# Side-chain changes in a minibinder against a CNH domain-containing protein

The target was a CNH domain-containing protein from Clupeocephala.

Target sequence: MALLCGRNRHVHLHPWGVLEGAEAAFDIKLTETKGCQALTTGVLRPGGPACLLAAVKRQVLCYEITRAKPHHRKLWEVQAPGVAQWLGMVRERLCVGYPSGFALLALQGESSPVSLVSPGDPSLAFLAQQPLDALHALEVGTTELLLCFSQLGIYVDPTGKRSRAQELMWPATPLACSTSRFVFVFEWLSC

Starting minibinder: MKLEVIKDGKTIEVEVKEGEKVEVNGVELTLEDDILYMLIYGAKNPSEKDIMPVRLEPGWEPILALYMKSKDRASPVILFKKRSN

Here is the predicted structure of the unmutated complex.
């Protein structure tokens, strides 16, 4: 179990069973995660280890998480194309959202990240002129992705070329996104 | 496509054509390709019951919810996609 804790927003690891008294207690602070802005978990390759991924500024830190001591091992880190605002698994690859962009990050041994906002597509050039916060990216069927920014959503193919002419418009900047079956994500209600 | 909008325990059948915007009882619906865009105006303390005021044909699933702040209410946008198989 991983939590963002304290004023410095470090990632902390706890055994799941501590709350039920089933496992020995531990609290491990991942000291390199100060100011963590986004957190996700996943298996980055078939048959690979379960990973914790933490974004700090332009860095994405990858840790293997194990039930055995020492419970974590830093595997690697990569630099994002911009200040990371969101992390997620998209098409079984690690995706980072940053101002006006999303990219599939290069794993260890890969040459470079793949931008999901192709610089060769002039219909996407407006994103560079007015930076938008990256909120979420998701698969739409098998051939498209929806890139959600603070003000609009854009459909792209897996090479980052715009796949539908019409963007989605939000009536205001979203405070939250959910791709779970539902909807109730925040208590925005002024408090 | 045809769908039902539920208000005050009553069901209203509505048809939404490709590219058409339809507004019924505080719900805005737009259909483009295989995506139904639904904006729900002014839900307070939204729950599944309060923000799913529609019944869709089988095969439509919610894929994304976005939550916009207004004074003391939320106005969620929900996207539905028709399952491809």
């Amino acid at each position: 179990m991983a939590l963002l804790c304290g004023r410095n927003r470090h990632v902390h690891l706890h055994p799941w069973g501590v709350l039920e008294g089933a496992e020995a207690a531990f609290d491990i602070k991942l000291t390199e995660t100060k100011g963590c802005q986004a957190l996700t978990t996943g298996v980055l390759r078939p048959g690979g280890p379960a990973c914790l991924l933490a974004a700090v500024k332009r860095q994405v830190l990858c840790y293997e998480i194990t039930r055995a001591k020492p419970h974590h091992r830093k595997l690697w880190e990569v630099q994002a194309p911009g200040v990371a605002q969101w992390l997620g698994m998209v098409r079984e690859r690690l995706c980072v959202g940053y101002p006006s962009g999303f990219a599939l990050l290069a794993l260890q041994g890969e040459s470079s990240p793949v931008s999901l906002v192709s610089p060769g597509d002039p219909s996407l050039a407006f994103l560079a002129q007015q930076p938008l916060d990256a909120l979420h990216a998701l698969e739409v069927g098998t051939t498209e992705l929806l890139l959600c920014f603070s003000q609009l959503g854009i459909y792209v193919d897996p090479t980052g070329k715009r796949s539908r002419a019409q963007e989605l418009m939000w009536p205001a900047t979203p405070l939250a996104c959910s791709t779970s079956r539902f909807v109730f994500v925040f208590e925005w209600l002024s408090c | 496509m045809k769908l039902e909008v539920i208000k005050d325990g009553k069901t209203i059948e509505v048809e939404v054509k490709e590219g058409e915007k339809v507004e019924v009882n505080g719900v805005e619906l737009t259909l483009e390709d295989d995506i139904l865009y639904m904006l729900i105006y002014g839900a307070k303390n939204p729950s599944e019951k309060d923000i799913m005021p529609v019944r869709l044909e089988p095969g439509w699933e919610p894929i994304l919810a976005l939550y916009m702040k207004s004074k003391d209410r939320a106005s969620p946008v929900i996207l539905f996609k028709k399952r491809s198989n």

Every structure and effect on binding described here was predicted by computation, and none was measured.

1. The first design changed the binder's Lys69 to Tyr, in a loop where the lysine only grazed target Leu175. It was predicted to bind far more weakly, and the starting design remained the current lead. No reliable binding mode emerged, a result that so slight a contact does not explain.

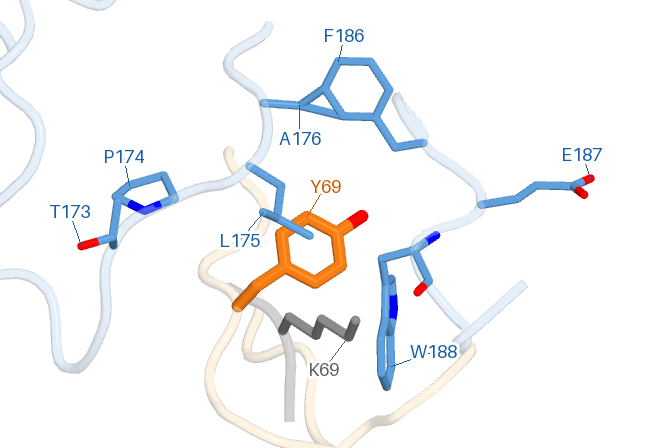
Lys69 to Tyr, overlaid on the earlier pose near target Leu175 and Phe186, with the old side chain gray, the new one orange and target residues blue. In every panel, a dashed line is a polar contact in that particular model; some don't hold up in repeat predictions, and the text doesn't count them.

2. This design combined Ser47 to Tyr, Pro62 to Leu and Ile63 to Pro. The loop serine had no lasting contact, while in strand 7 Pro62 rested against target Arg181 and Ile63 against target Leu138. The set was predicted to be strongly deleterious, leaving no convincing complex. A proline at 63 may have distorted the strand, but the three effects could not be separated.

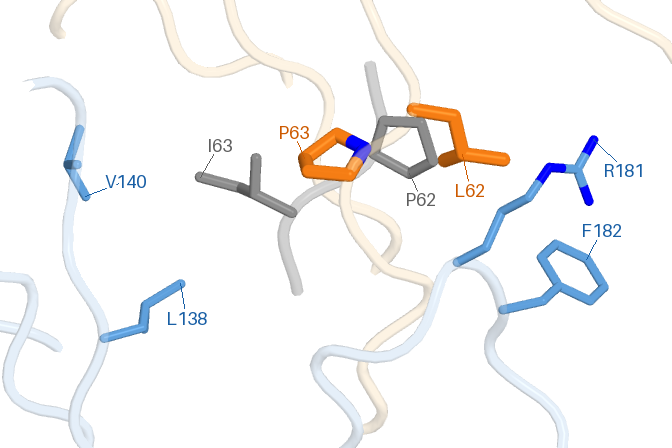
Pro62 to Leu and Ile63 to Pro, overlaid on the earlier pose near target Leu138 and Arg181.

3. Glu32 to Asp shortened a strand 4 side chain that lay against target Gln166. The design was predicted to bind more tightly and became the current lead, carrying Asp32 forward. The new residue made a backbone hydrogen bond to target Arg164. Perhaps the shorter acid let this part of the binder settle closer to the arginine.

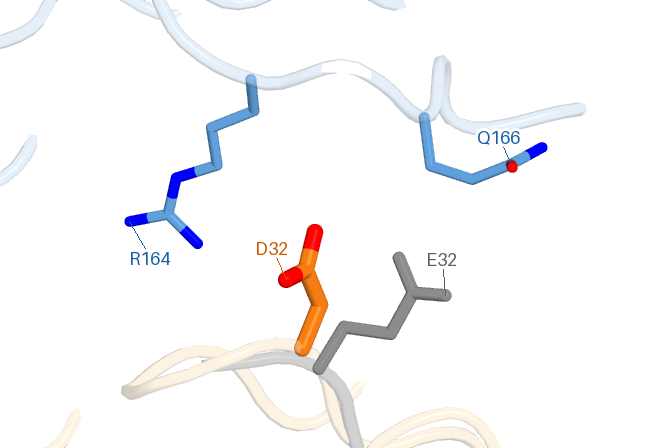
Glu32 to Asp, with target Arg164 and Gln166.

4. Leu66 to Trp enlarged a strand 7 residue nestled among target Trp170, Pro174 and Cys177. The change was predicted to be very harmful, and the binder could not be placed reliably. The indole was probably too bulky for a space that suited leucine.

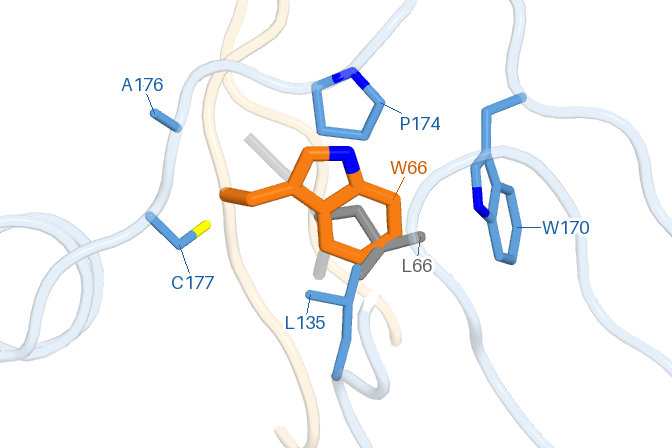
Leu66 to Trp, among target Trp170, Pro174 and Cys177.

5. Pro46 to Ile replaced a loop residue touching target Phe186. This was predicted to be neutral and was not kept. The isoleucine only brushed target Val185, and the salt bridge from binder Glu61 to target Arg181 disappeared, suggesting that neither original contact contributed much.

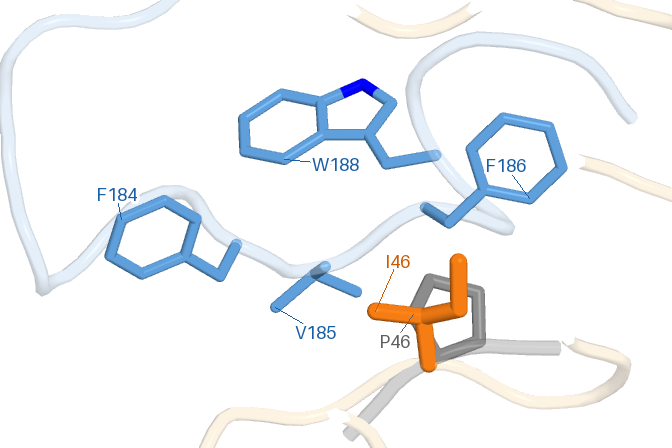
Pro46 to Ile, near target Val185 and Phe186.

6. Pro46 to Glu put a charge at the same loop position beside target Phe186. It was predicted to be harmless, with no gain to displace the current lead. The glutamate found no steady partner, so the interface apparently did not depend on this position.

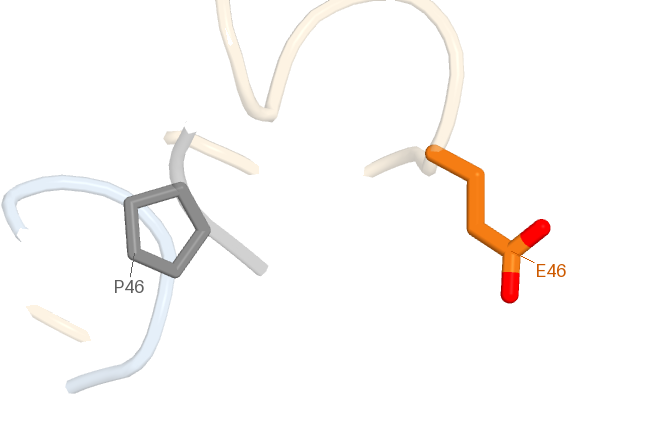
Pro46 to Glu, with the old binder overlaid on the new pose and no target residue near enough to draw.

7. Asp32 to Lys, Ala65 to Asp and Met68 to Glu came together. Asp32 had hydrogen-bonded to target Arg164; Ala65, in strand 7, paired with the backbone of target Ser178 and touched Phe184; and the loop residue Met68 covered target Pro171, Ala172 and Pro174. Much weaker binding was predicted, without a credible arrangement of the two chains. Placing acids against nonpolar surface was a plausible cause, though this design isolated no single change.

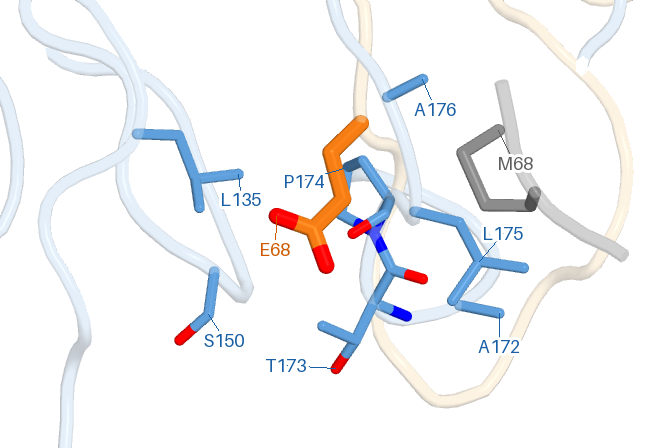
Met68 to Glu, overlaid on the earlier pose near target Ala172 and Pro174.

8. Tyr67 to His altered a strand 7 residue whose backbone paired with target Leu175 and Ala176. The tyrosine also contacted target Ala176, Val185 and Phe186 and hydrogen-bonded to the Val185 backbone. The change was predicted to be neutral, and the current lead stood. The binder shifted, with histidine retaining only the backbone pairing and the Ala176 contact. The main chain seemed to matter more here than the tyrosine's reach.

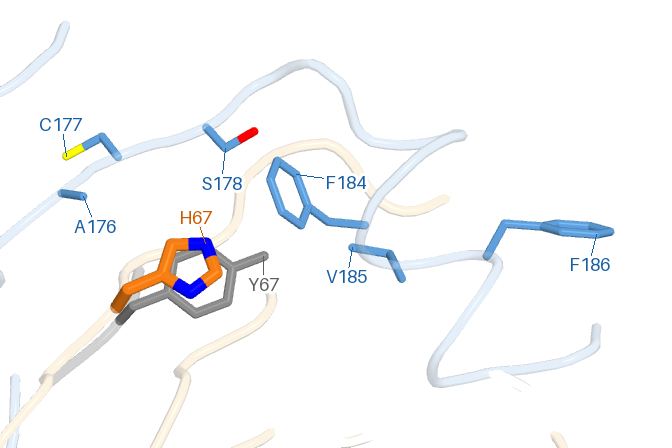
Tyr67 to His, with target Ala176, Val185 and Phe186.

9. Glu61 to Ser removed the strand 7 acid that formed a salt bridge with target Arg181. It was predicted to be harmless but was not adopted. Serine made no persistent contact, and the binder's Tyr67 and Val77 lost touch with target Phe186 and Pro171, respectively. The bridge appeared dispensable, as ion pairs often are when water competes for them.

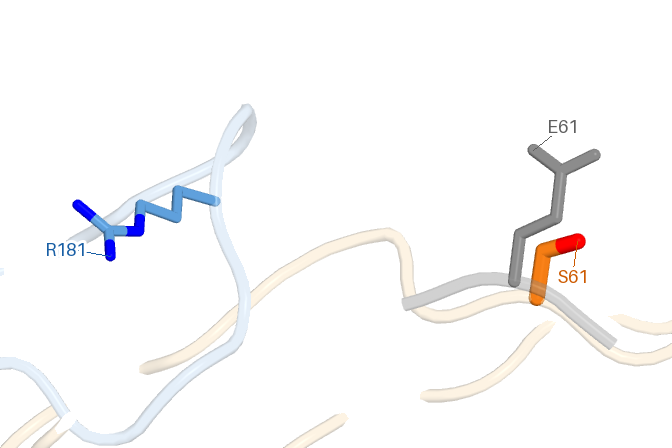
Glu61 to Ser, beside target Arg181.

10. Met68 to Glu was made alone, in the loop lying over target Pro171, Ala172 and Pro174. The design was predicted to bind far more weakly and had no well-defined docking position. This change was therefore enough to produce a loss like that in design 7, probably because a carboxylate would shed water against this nonpolar patch with little in return.

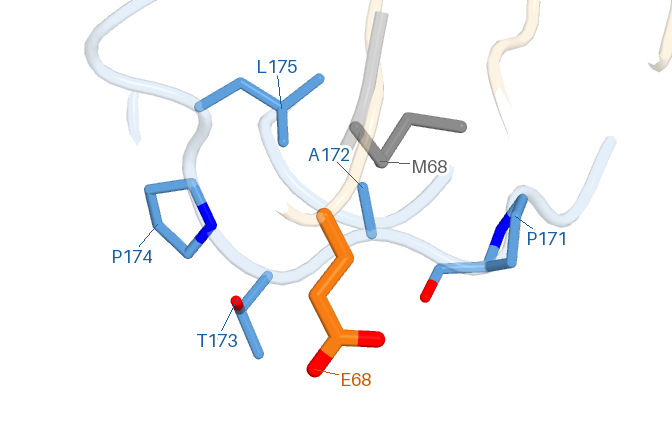
Met68 to Glu, with target Pro171, Ala172 and Pro174.

11. Leu64 to Glu changed a strand 7 residue in contact with target Leu138 and Cys177. The effect was predicted to be severely deleterious. No trustworthy complex remained to inspect, but the likely cost was exchanging hydrophobic packing for a poorly accommodated charge.

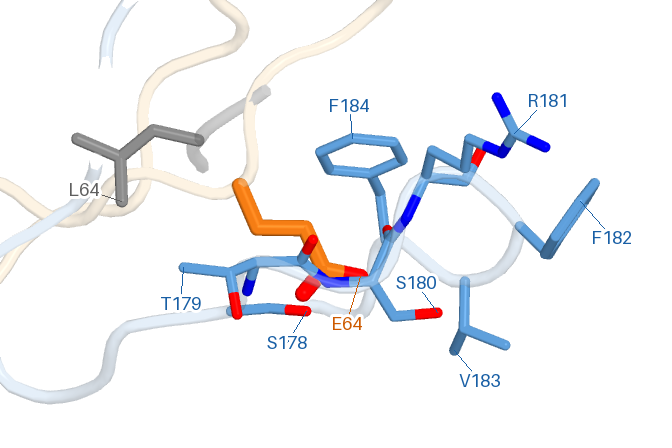
Leu64 to Glu, overlaid on the earlier pose near target Ser178, Arg181 and Phe184.

12. Ile63 to Gln put an amide at the neighboring strand position, where isoleucine leaned on target Leu138. This was predicted to be very harmful, and the binder's placement became uncertain. Like the proline in design 2, glutamine lacks isoleucine's branched, nonpolar shape, which may have supported both the contact and the strand.

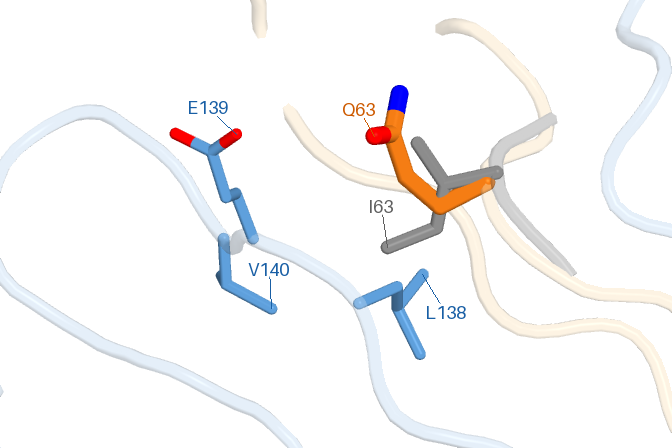
Ile63 to Gln, overlaid on the earlier pose near target Leu138 and Val140.

13. The next design joined Asp34 to Gln, Asp72 to Tyr and Leu79 to Arg. In the binder's loops, Asp34 formed a salt bridge with target Arg164 and Asp72 skimmed target Trp188; in strand 8, Leu79 met target Leu168. It was predicted to bind much more weakly, with no dependable interface. Losing the ion pair or pushing arginine against a leucine could each have contributed.

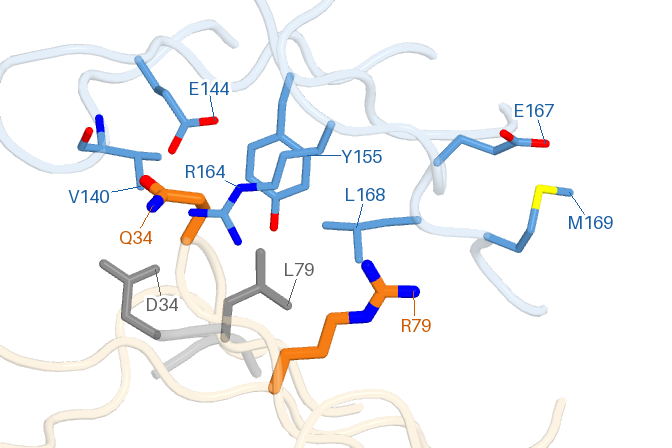
Asp34 to Gln and Leu79 to Arg, overlaid on the earlier pose near target Arg164 and Leu168.

14. Val77 to Arg replaced a strand 8 residue seated against target Trp170 and Pro171. The change was predicted to be strongly deleterious, and no clear binding mode survived. A long, charged side chain probably could not fit where the compact valine had sat.

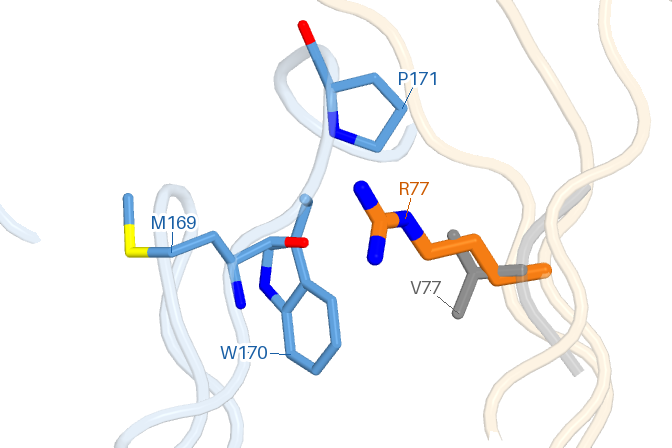
Val77 to Arg, overlaid on the earlier pose near target Trp170 and Pro171.

15. Leu79 to Val trimmed the strand 8 side chain touching target Leu168. Far weaker binding was predicted, and the complex could not be modelled with confidence. Since valine is also nonpolar, the position seemed to need leucine's length or shape as well as its hydrophobicity.

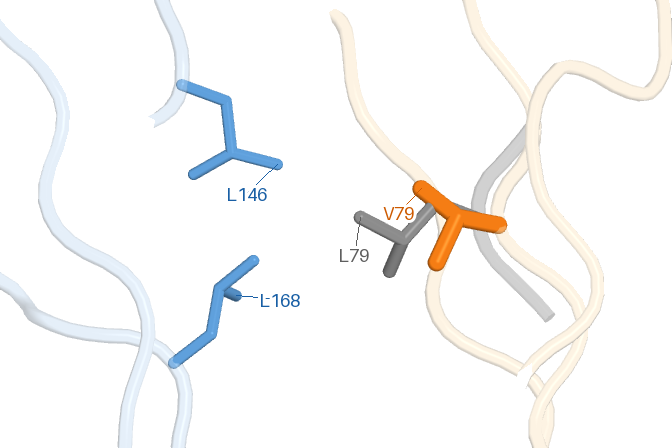
Leu79 to Val, with target Leu146 and Leu168.

16. Tyr37 to Met, Asn45 to Leu and Met68 to Lys were combined. Tyr37, in strand 5, hydrogen-bonded to the backbone of target Met169 and touched Trp170. From the loops, Asn45 grazed target Trp188 and Met68 covered target Pro171, Ala172 and Pro174. The combination was predicted to be highly harmful and gave no settled interface. A charge at 68 was again suspect, although the other changes may have shared the blame.

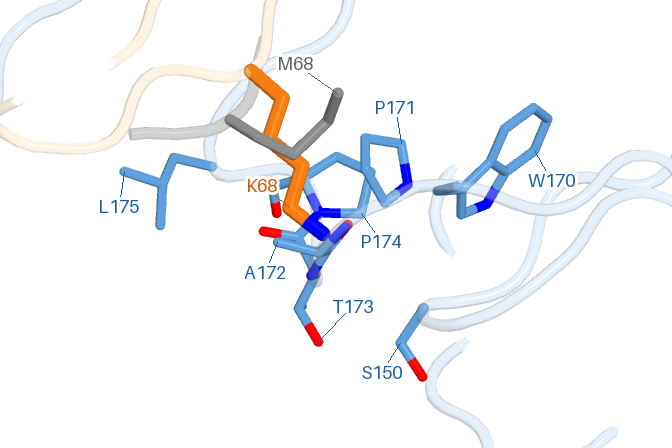
Met68 to Lys, overlaid on the earlier pose near target Pro171, Ala172 and Pro174.

17. Tyr37 to Phe removed only the hydroxyl from the residue that touched target Trp170 and bonded to the Met169 backbone. The design was predicted to bind more weakly and was set aside. The ring contacted target Leu168 and Trp170, but the hydrogen bond was gone and the binder shifted. Its Glu61, Tyr67 and Val77 lost target Arg181, Phe186 and Pro171, respectively. The hydroxyl probably helped hold the binder in position.

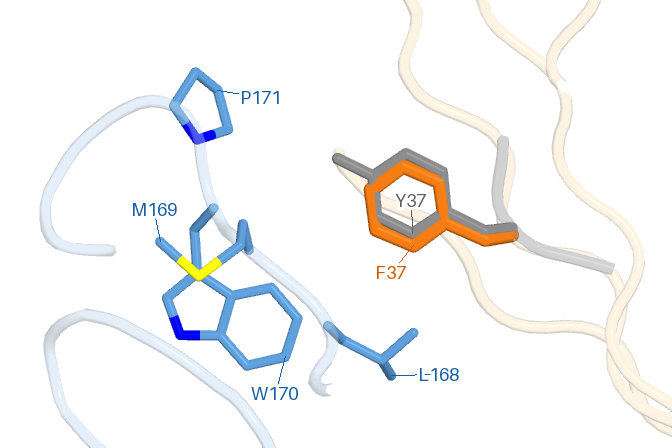
Tyr37 to Phe, with target Leu168, Met169 and Trp170.

18. Ala43 to Pro, Val54 to Ile and Ala74 to Pro were made together. Both alanines lay in loops, Ala43 just reaching target Trp188 and Ala74 resting on it, while Val54 in strand 6 had no stable contact. The design was predicted to bind far more tightly and became the current lead. None of the new residues engaged the target steadily. Binder Met68 gained target Trp170, binder Asp34 approached the like-charged target Glu144, and binder Tyr67 and Val77 lost target Phe186 and Pro171, respectively. These contacts do not readily explain the gain. Stiffer loops or better internal packing might, but no one change could be credited.

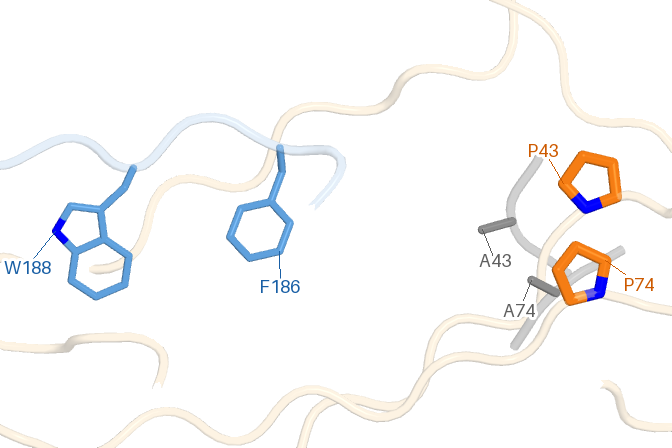
Ala43 to Pro and Ala74 to Pro, with target Phe186 and Trp188.

Design 18 was the best overall, carrying Glu32 to Asp, Ala43 to Pro, Val54 to Ile and Ala74 to Pro. It was predicted to bind far more tightly than the starting design, through a confidently modelled interface.

Final minibinder: MKLEVIKDGKTIEVEVKEGEKVEVNGVELTLDDDILYMLIYGPKNPSEKDIMPIRLEPGWEPILALYMKSKDRPSPVILFKKRSN

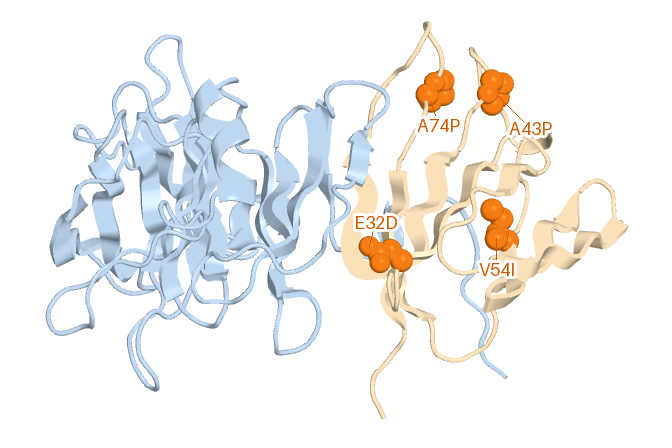
The final complex, with the target pale blue, the binder pale orange and side chains that differ from the start as orange spheres.

The predictions favored a binder that pairs a strand with target Leu175, Ala176 and Ser178 through the backbone of positions 65 and 67, surrounded by well-fitted nonpolar side chains. These were Ile63 and Leu64 against target Leu138, Leu66 and Met68 against target Trp170 and Pro174, Val77 against target Trp170, and Leu79 against target Leu168. Among polar contacts, they favored Tyr37 for its hydrogen bond to target Met169, and Asp over Glu at 32, beside target Arg164. Binder Asp34 also bridged to that arginine, but was never changed alone.

The changes predicted to be worth avoiding were acids at binder positions 64 and 68, arginine at 77, glutamine at 63, tryptophan's bulk at 66, a shorter side chain at 79 and, for unclear reasons, tyrosine at 69. Positions 46, 61 and 67 tolerated the replacements tried. The largest predicted gain came jointly from Pro43, Ile54 and Pro74, suggesting that residues without steady target contacts are also worth varying.